Designing a minibinder against a Microbacterium cyclodehydratase domain protein

The binder covers a largely helical surface of a bacteriocin biosynthesis cyclodehydratase domain-containing protein from Microbacterium. Alanines and prolines make up much of this patch, with arginines and glutamines around them.

Target: MLRLHPANPPLWRDATTVQFGVDAVVILEHPLPWQERLIAELERGVPQAVLEGLASALGATPDATAAFLALVSPALADEPPPPRRLVVVAAVGVAPETVEAAVQAMSSSGRFAVERAWRPADAASDADAVFVLLAHHVVHPRDAAALMRSDAVHVPIVFSGSRTEIGPVVVPGVTSCLACEAAHRRDADPAWPQLAAQLVGRRSVPVDPAEAWEAGLTAARLLDQVLGVSAQRSLGSESSSVILPAGSPLRSMRSHVPHADCGCRSPAGTATDADPARRETTTARAFARPA

Starting binder: MRRERLSEEERELLLNFFQMYLFSYGIYLDLEESADEELERVEKLVPGATFRELIGVSQIFTEKGVDSEEAYEAVAEFMRER

Predicted starting complex, target first:
């Protein structure tokens, strides 16, 4: 079914030029009579084979019809894809009503089939699933570890009382990861590991249902942006997060870049330690690393 | 006589510290299954430690490295001076 997007109605600029939508996503000068007929059918919605048959009956060649359809393609409505599975994992201390508000928000567009899990590992075997991690103050490293091991796309929502931070979206092996951010935090403040240790599982302040809803919508939009075919073609190692200050309509963005101490993007990947001998060696080296 | 062992909350604090320390060096491990030896070693050095003293211990490990013998010696000295 081919149809113009409702935002892109045909509009005549003058006696000889038609544009699609107020933003003029397509402009046609001197449309031929058969093209005008096709535009009328596209406005109503029409199967592609029927449109091609009409064009042929009006004397257009198949090549001319294909060129016309390519030209107006930016004005056409997209076929919605089936919903992608989205798994929400909430840290201990995140209130059930906060989780519910975020889940409802992420479900509201119809682009995600949202479910809950106790831990990322309970659902991480599904290669198509994307994950949202809700936490107060910090994300627990074990949740991030499971998702990195399974190459699962994930995004944190972190409530800190004075603000909520959504993102960055982590594409394992491609973008900066949450350990990269922890390393940057350590560089900026050497006390960060002991501060973070005290924050894990700590409840910050009650989260307003509207804040949880806004955070969920923001996370869903960030995921849509990254998961889109066009966005993936432009995807570099940087990722961004959105900061929502409490009680403010304003938002800001933070950039997240890889850190040299983190091997999350190496060709070997962040080693999943499936080999027991390698896991023991990695643990011993980990505890031997100097500050 | 009751052994001087860390409470559940105190053990969790130290485990979380080791976890966050390693995470800040890009190391993705779930330490609940792999840190018992390190926790037992620290536990022997900090009998009766208060919460603030355990934070001080964590700071020493941050500065000197979590598997540094110098760190363990510094922790022992820190506890003697309390």
């Amino acid at each position: 079914m081919l149809r113009l997007h409702p935002a892109n109605p045909p509009l005549w600029r003058d006696a000889t030029t038609v544009q699609f939508g107020v933003d003029a996503v397509v402009i046609l000068e001197h449309p031929l009579p058969w093209q005008e007929r096709l535009i009328a059918e596209l406005e109503r919605g029409v199967p592609q084979a029927v449109l091609e048959g009409l064009a042929s009956a009006l004397g257009a060649t198949p090549d001319a019809t294909a060129a016309f359809l390519a030209l107006v393609s930016p004005a056409l409505a997209d076929e919605p894809p089936p919903p992608r599975r989205l798994v929400v994992v909430a840290a201990v201390g995140v209130a059930p009503e906060t989780v519910e508000a975020a889940v409802q928000a992420m479900s509201s567009s119809g682009r995600f089939a949202v479910e809950r899990a106790w831990r990322p590992a309970d659902a991480a075997s599904d290669a198509d699933a994307v994950f949202v991690l809700l936490a107060h103050h910090v994300v627990h490293p074990r949740d991030a570890a499971a998702l990195m091991r399974s190459d699962a796309v994930h995004v944190p929502i972190v409530f800190s009382g004075s603000r909520t931070e959504i993102g960055p979206v982590v594409v394992p092996g491609v973008t900066s990861c949450l350990a990269c951010e922890a390393a940057h935090r350590r560089d900026a403040d050497p006390a960060w590991p002991q501060l973070a240790a005290q924050l894990v599982g700590r409840r910050s302040v009650p989260v307003d249902p509207a804040e949880a809803w806004e955070a969920g919508l923001t996370a869903a939009r960030l995921l849509d942006q990254v998961l889109g075919v066009s966005a993936q073609r432009s995807l570099g190692s940087e990722s961004s997060s959105v900061i929502l200050p409490a009680g403010s309509p304003l938002r800001s963005m933070r950039s997240h870049v890889p850190h040299a101490d983190c091997g999350c993007r190496s060709p070997a990947g962040t080693a999943t330690d499936a080999d027991p001998a390698r896991r023991e060696t990695t643990t011993a080296r980990a505890f031997a690393r100097p500050a | 006589m009751r052994r001087e062992r860390l409470s559940e909350e105190e053990r969790e604090l130290l485990l979380n510290f080791f976890q966050m320390y390693l995470f800040s060096y890009g190391i993705y491990l779930d330490l609940e299954e792999s840190a018992d030896e390190e926790l037992e070693r620290v536990e022997k050095l900090v009998p009766g430690a208060t919460f603030r003293e355990l934070i001080g211990v964590s700071q020493i490990f941050t500065e000197k490295g979590v598997d540094s013998e110098e760190a363990y010696e510094a922790v022992a000295e820190f506890m003697r001076e309390r």

The 82-residue binder lays its first helix across the patch, supported by the following loop and two more helices. Residues named below with numbers under 83 are the binder's, and higher numbers are the target's. All structures and outcomes here are computed, with no measured affinity behind them.

Mutant 1. Q19E replaces a first-helix glutamine that rests on the target's P141. Predicted affinity falls. E19 forms a salt bridge with R142, but the binder shifts and T62 loses its hydrogen bond to Q194. The new charge pair apparently does not pay for the rearrangement.

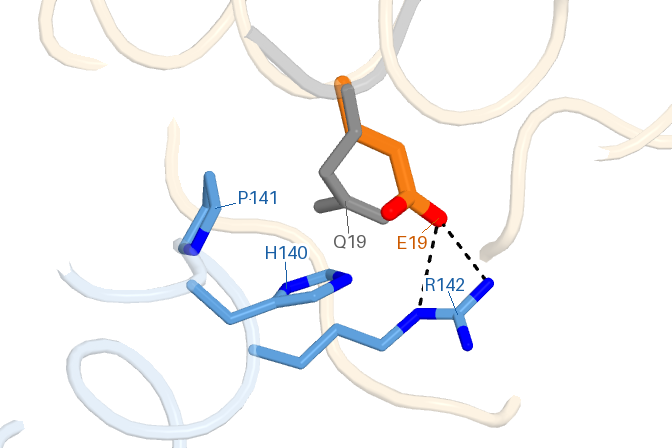
Q19E near the target's H140, P141 and R142, with the old side chain gray, the new one orange and target residues blue. Each close-up shows one of several predicted models, with close polar atoms joined by dashes; a bond that most other predictions lack is treated as absent in the text.

Mutant 2. The replacements are F17L, F23I, Y28K and E63M. F17 touches P193 and Q194, while E63 has no lasting contact. F23 sits among P141, A144, L178, A179 and A182, and Y28 covers A144, A145 and M148 and hydrogen-bonds to A179's backbone. The result is a steep fall in predicted affinity. I23 keeps only P141 and A179, K28 loses that bond, and L17 leaves P193. Removing three rings probably leaves the nonpolar surface underfilled.

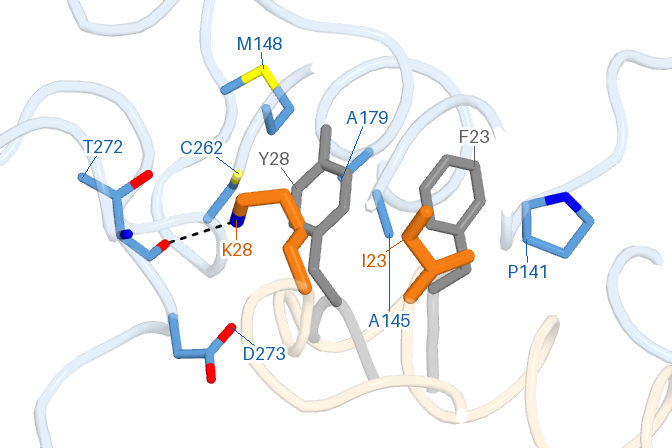
Y28K and F23I near the target's P141, A145, M148 and A179.

Mutant 3. N16D, L22F, S24D and G26I come together. N16 meets A197 and V200, L22 meets F287, S24 lies against A182 and R186, and loop residue G26 grazes A179, D261 and C262. Predicted affinity falls sharply, and the binder cannot be placed reliably. Crowding at position 26 or a poorly accommodated aspartate could be responsible.

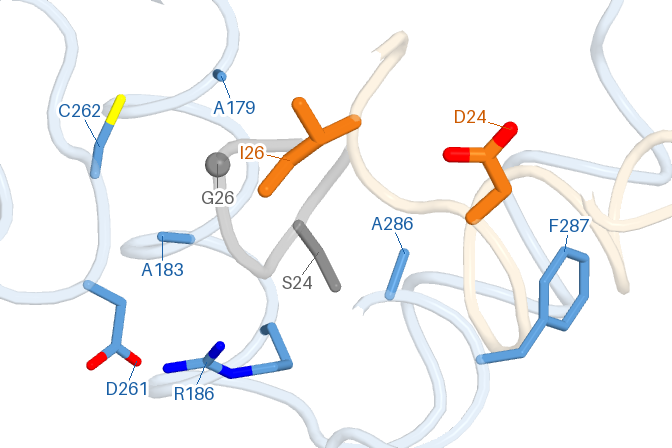
S24D and G26I laid onto the earlier pose, near the target's A179, R186, D261 and C262.

Mutant 4. This combines M20L, Y21R, G26V and E32Y. M20 spans V138, P141, P193, A196 and V200, Y21 touches P193, G26 skims the surface, and E32 pairs with R142. Predicted affinity falls a long way, leaving no trustworthy binding arrangement. As in mutant 3, a branched residue replaces G26, which suggests limited room there without proving it.

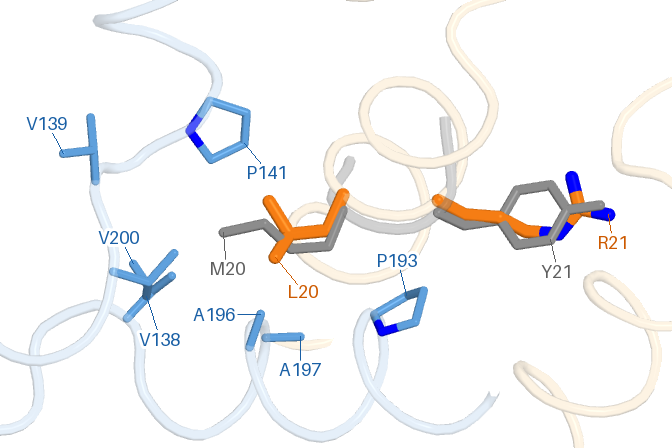
M20L and Y21R near the target's V138, P141, P193 and V200.

Mutant 5. E63P changes a third-helix residue that makes no persistent target contact. Predicted affinity falls. P63 makes none either, but the binder moves and L13 leaves A197 and Q198. Proline may distort the helix and so disturb the interface indirectly.

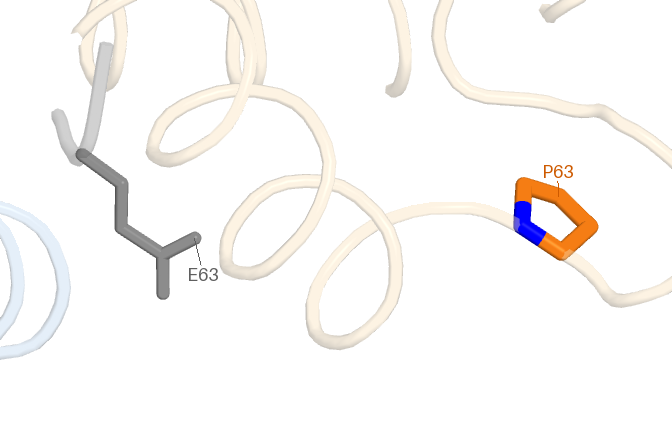
E63P, with the old binder laid onto the new pose and no target residue close enough to draw.

Mutant 6. E10G removes a first-helix side chain that lies off the interface. Predicted affinity rises, making this the best design so far. Elsewhere, Q19 gains a hydrogen bond to H140, Y25 reaches D261, and Y28 forms a backbone bond with A271, while a few contacts disappear. G10 itself stays clear of the target, so the contacts offer no direct explanation.

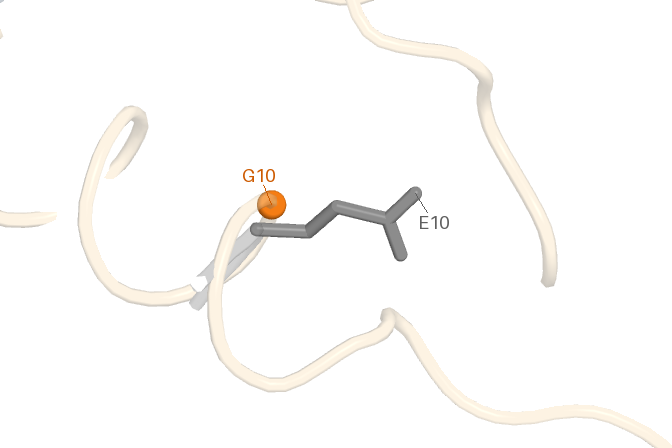
E10G, with no target residue close enough to draw.

Mutant 7. Q19E, M20F, I27M and D67F are added to the G10 design. Q19 hydrogen-bonds to H140, M20 touches P141, P193 and A196, I27 brushes A271 and A286, and D67 holds F287 partly through a backbone bond. Predicted affinity rises, and all four carry forward in the best design so far. F20 adds V138, A197 and V200, M27 and F67 both meet F287, and E19 pairs with R142. Fuller nonpolar coverage is a plausible cause, though no replacement can take sole credit, and Q19E alone was unfavorable in the starting binder.

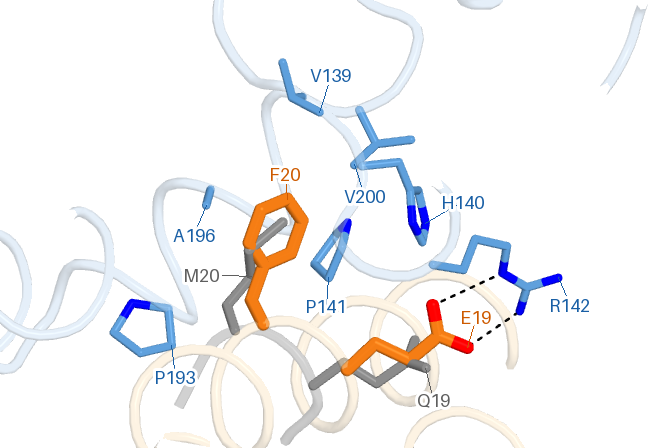
M20F and Q19E near the target's H140, P141, R142, P193, A196 and V200.

Mutant 8. The replacements are F23Y, L31F, E63Q and V66A. F23 occupies its alanine-rich pocket, L31 in the second helix touches P141 and A145, and E63 and V66 lack stable contacts. Here predicted affinity falls. Y23 hydrogen-bonds to A179's backbone but gives up A144 and A145, and F31 loses the target. That lost packing may outweigh the new bonds, including one from Q63 to R289.

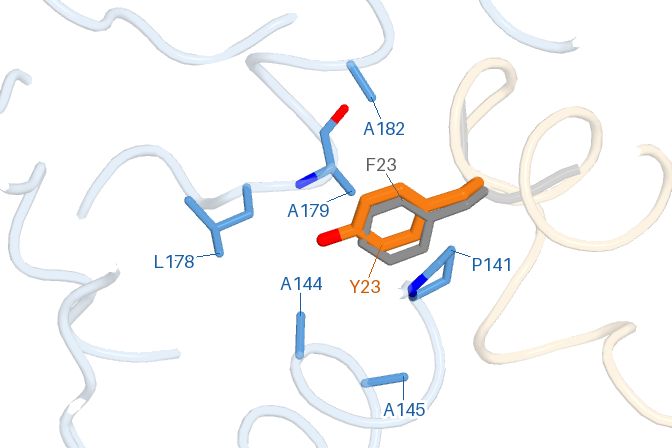
F23Y among the target's P141, A144, A145, L178, A179 and A182.

Mutant 9. T62V swaps a hydroxyl for a methyl on a third-helix residue touching P190. The mutant's predicted affinity falls. V62 still meets P190, but the binder repositions and Q59 loses its backbone bond to Q194. This edge may suit a polar residue, although the contacts do not show why.

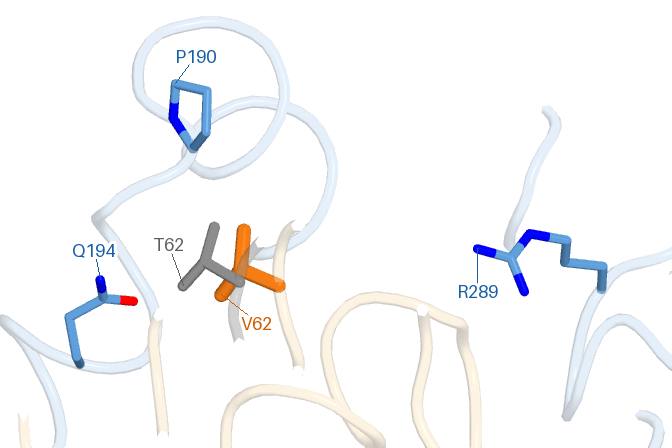
T62V near the target's P190, Q194 and R289.

Mutant 10. S34W enlarges a second-helix residue that touches F287. Predicted affinity holds about level, so S34 stays. W34 meets the same single partner, suggesting that extra bulk finds little more to grip.

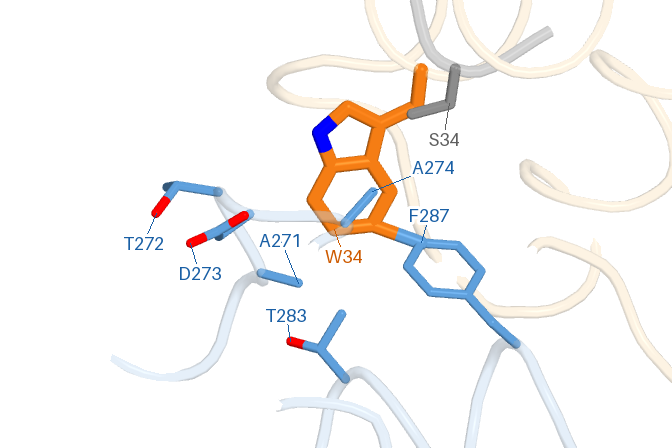
S34W near the target's T283 and F287.

Mutant 11. N16K replaces an asparagine that hydrogen-bonds to H140 and lies against A197 and V200. There is little change in predicted affinity, and N16 is retained. K16 loses the bond but keeps both nonpolar contacts, so that bond seems dispensable.

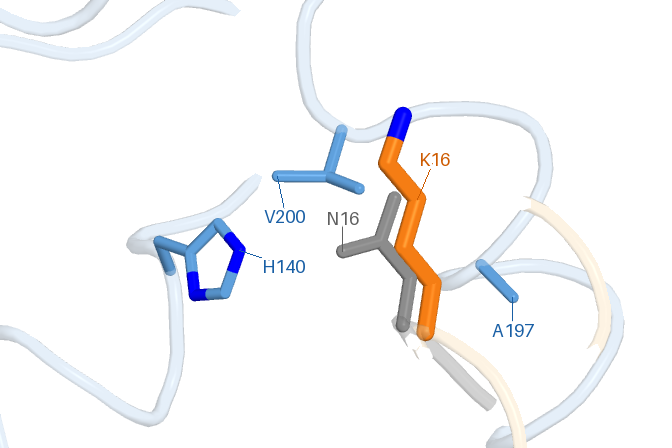
N16K beside the target's H140, A197 and V200.

Mutant 12. L15Y, F23V, S24Q and K64Y are combined. L15 grazes R142, F23 fills its pocket, S24 touches A182 and makes a backbone bond to R186, and K64 is off the interface. A large fall in predicted affinity follows. Y15 settles against R142, but V23 keeps only P141, and Q24 loses both A182 and the bond. Valine is probably too short for the pocket, and glutamine may fit poorly beside it.

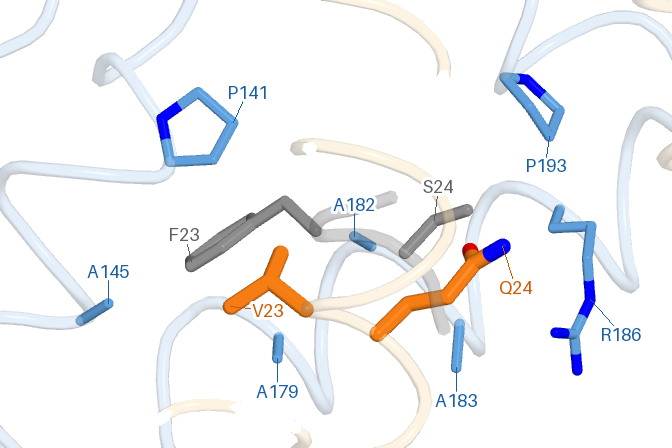
S24Q and F23V near the target's P141, A179, A182 and R186.

Mutant 13. This mutant carries N16L, F23Y, Y25P and L29S. N16 bonds to H140, F23 sits in its pocket, Y25 touches R186 and A286, and L29 rests on R149. Predicted affinity falls steeply. L16 and Y23 keep most of their neighbors, but S29 only brushes R149, and both S24 and P25 part from R186. Proline may disrupt the end of the first helix.

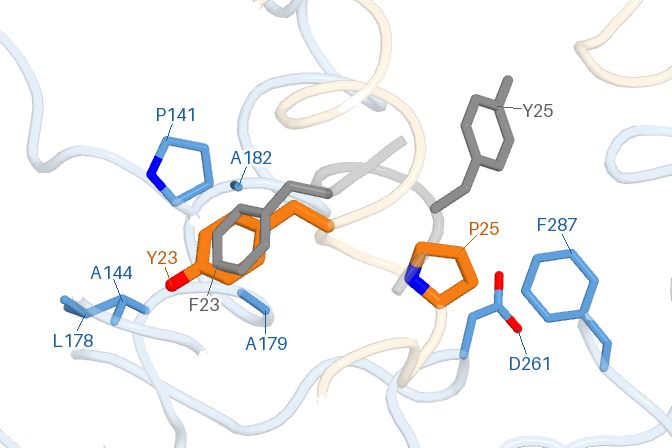
F23Y and Y25P near the target's P141, A179, A182, D261 and F287.

Mutant 14. F23W enlarges the ring lying against P141, A144, A145, L178, A179 and A182. Predicted affinity is essentially unchanged, and F23 remains. W23 keeps all those partners except A182 as the binder adjusts. The pocket appears to accept a larger ring without rewarding it.

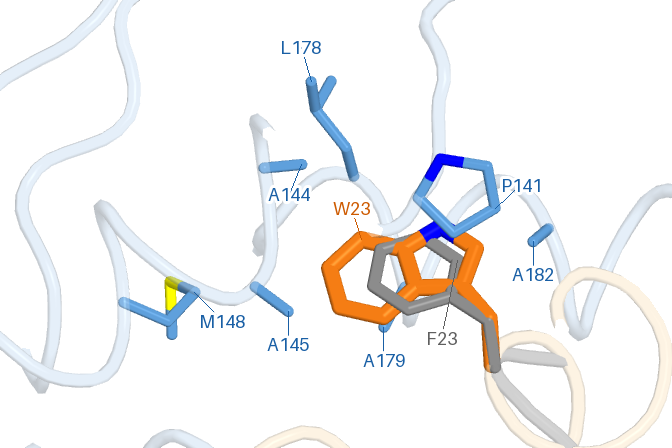
F23W among the target's P141, A144, A145, L178, A179 and A182.

Mutant 15. D30W alters a loop residue with no regular target partner. Predicted affinity stays about the same, so D30 is kept. W30 only skims F287, probably burying too little surface to matter.

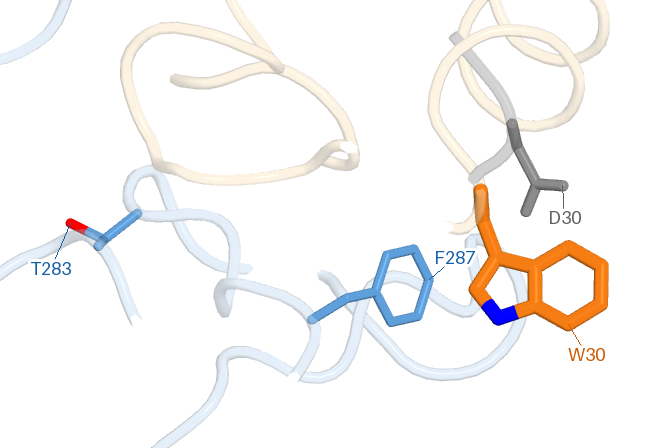
D30W near the target's T283 and F287.

Mutant 16. F17N replaces the first-helix ring resting on P193 and Q194. Predicted affinity falls. N17 hydrogen-bonds to Q194's backbone, but both it and Y21 lose P193. The target's proline likely favors aromatic cover over a small polar neighbor.

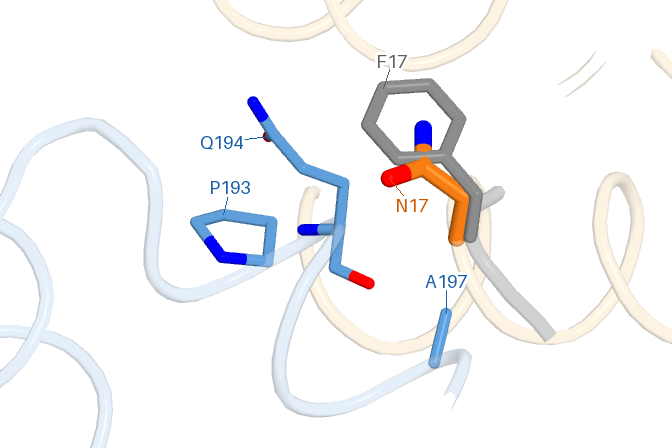
F17N near the target's P193, Q194 and A197.

Mutant 17. Y25N, L31I, S58M and Q59E are introduced together. Y25 touches R186 and A286, L31 touches P141 and A145, and S58 and Q59 engage Q194, the latter through a backbone bond. Predicted affinity falls substantially. N25 hydrogen-bonds to R186 but loses A286, I31 moves to R142, and M58 and E59 keep only glancing contact with Q194. Several supports seem to loosen at once.

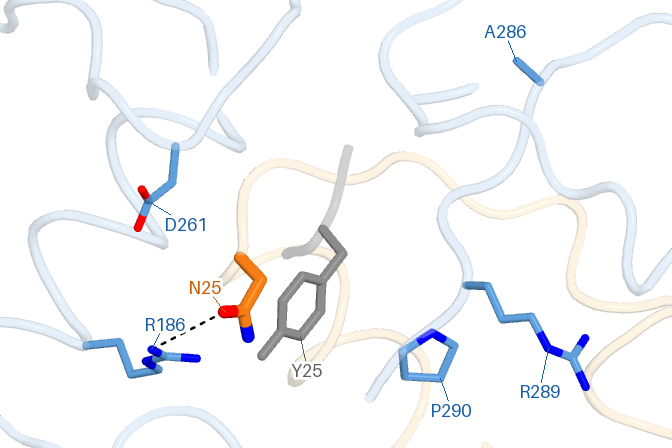
Y25N near the target's R186, D261 and A286.

The best design overall is mutant 7, carrying E10G, Q19E, M20F, I27M and D67F. Its predicted affinity is far above the starting binder's, and its interface is modelled with confidence.

Final binder: MRRERLSEEGRELLLNFFEFYLFSYGMYLDLEESADEELERVEKLVPGATFRELIGVSQIFTEKGVFSEEAYEAVAEFMRER

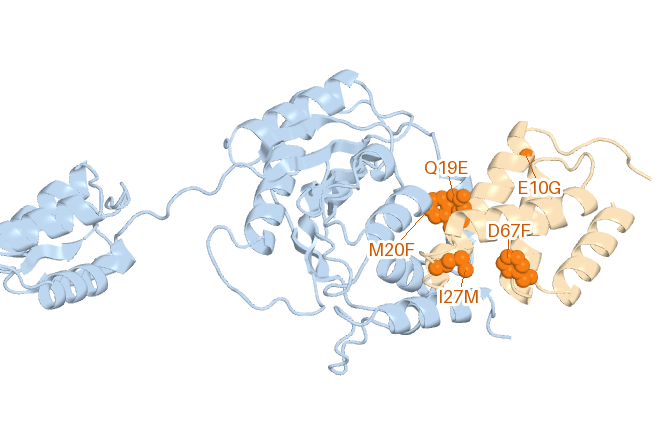
The final complex, with the target pale blue, the binder pale orange and side chains that differ from the start as orange spheres.

The predictions favor a first helix that presents aromatic rings to the target's small nonpolar residues. F17 and Y21 cover P193, F20 spans V138, P141 and P193 through V200, and phenylalanine or tryptophan at 23 fills the pocket around A144, L178 and A179. Small S24 and aromatic Y25 meet R186. Beyond the helix, Y28 and L31 cover A145, M27 and F67 meet F287, and E19 and E32 pair with R142 and R149. Polar S58, Q59 and T62 line the edge at Q194 and P190.

The predictions argue against trading the ring at 17 for asparagine, placing valine at 62, or putting proline in a contacting helix. Smaller side chains at 23 and 25 and branched ones at 26 also look unfavorable, though they appear only alongside other replacements. Tryptophan at 30 or 34 adds nothing, and a new salt bridge or hydrogen bond does not by itself ensure higher predicted affinity.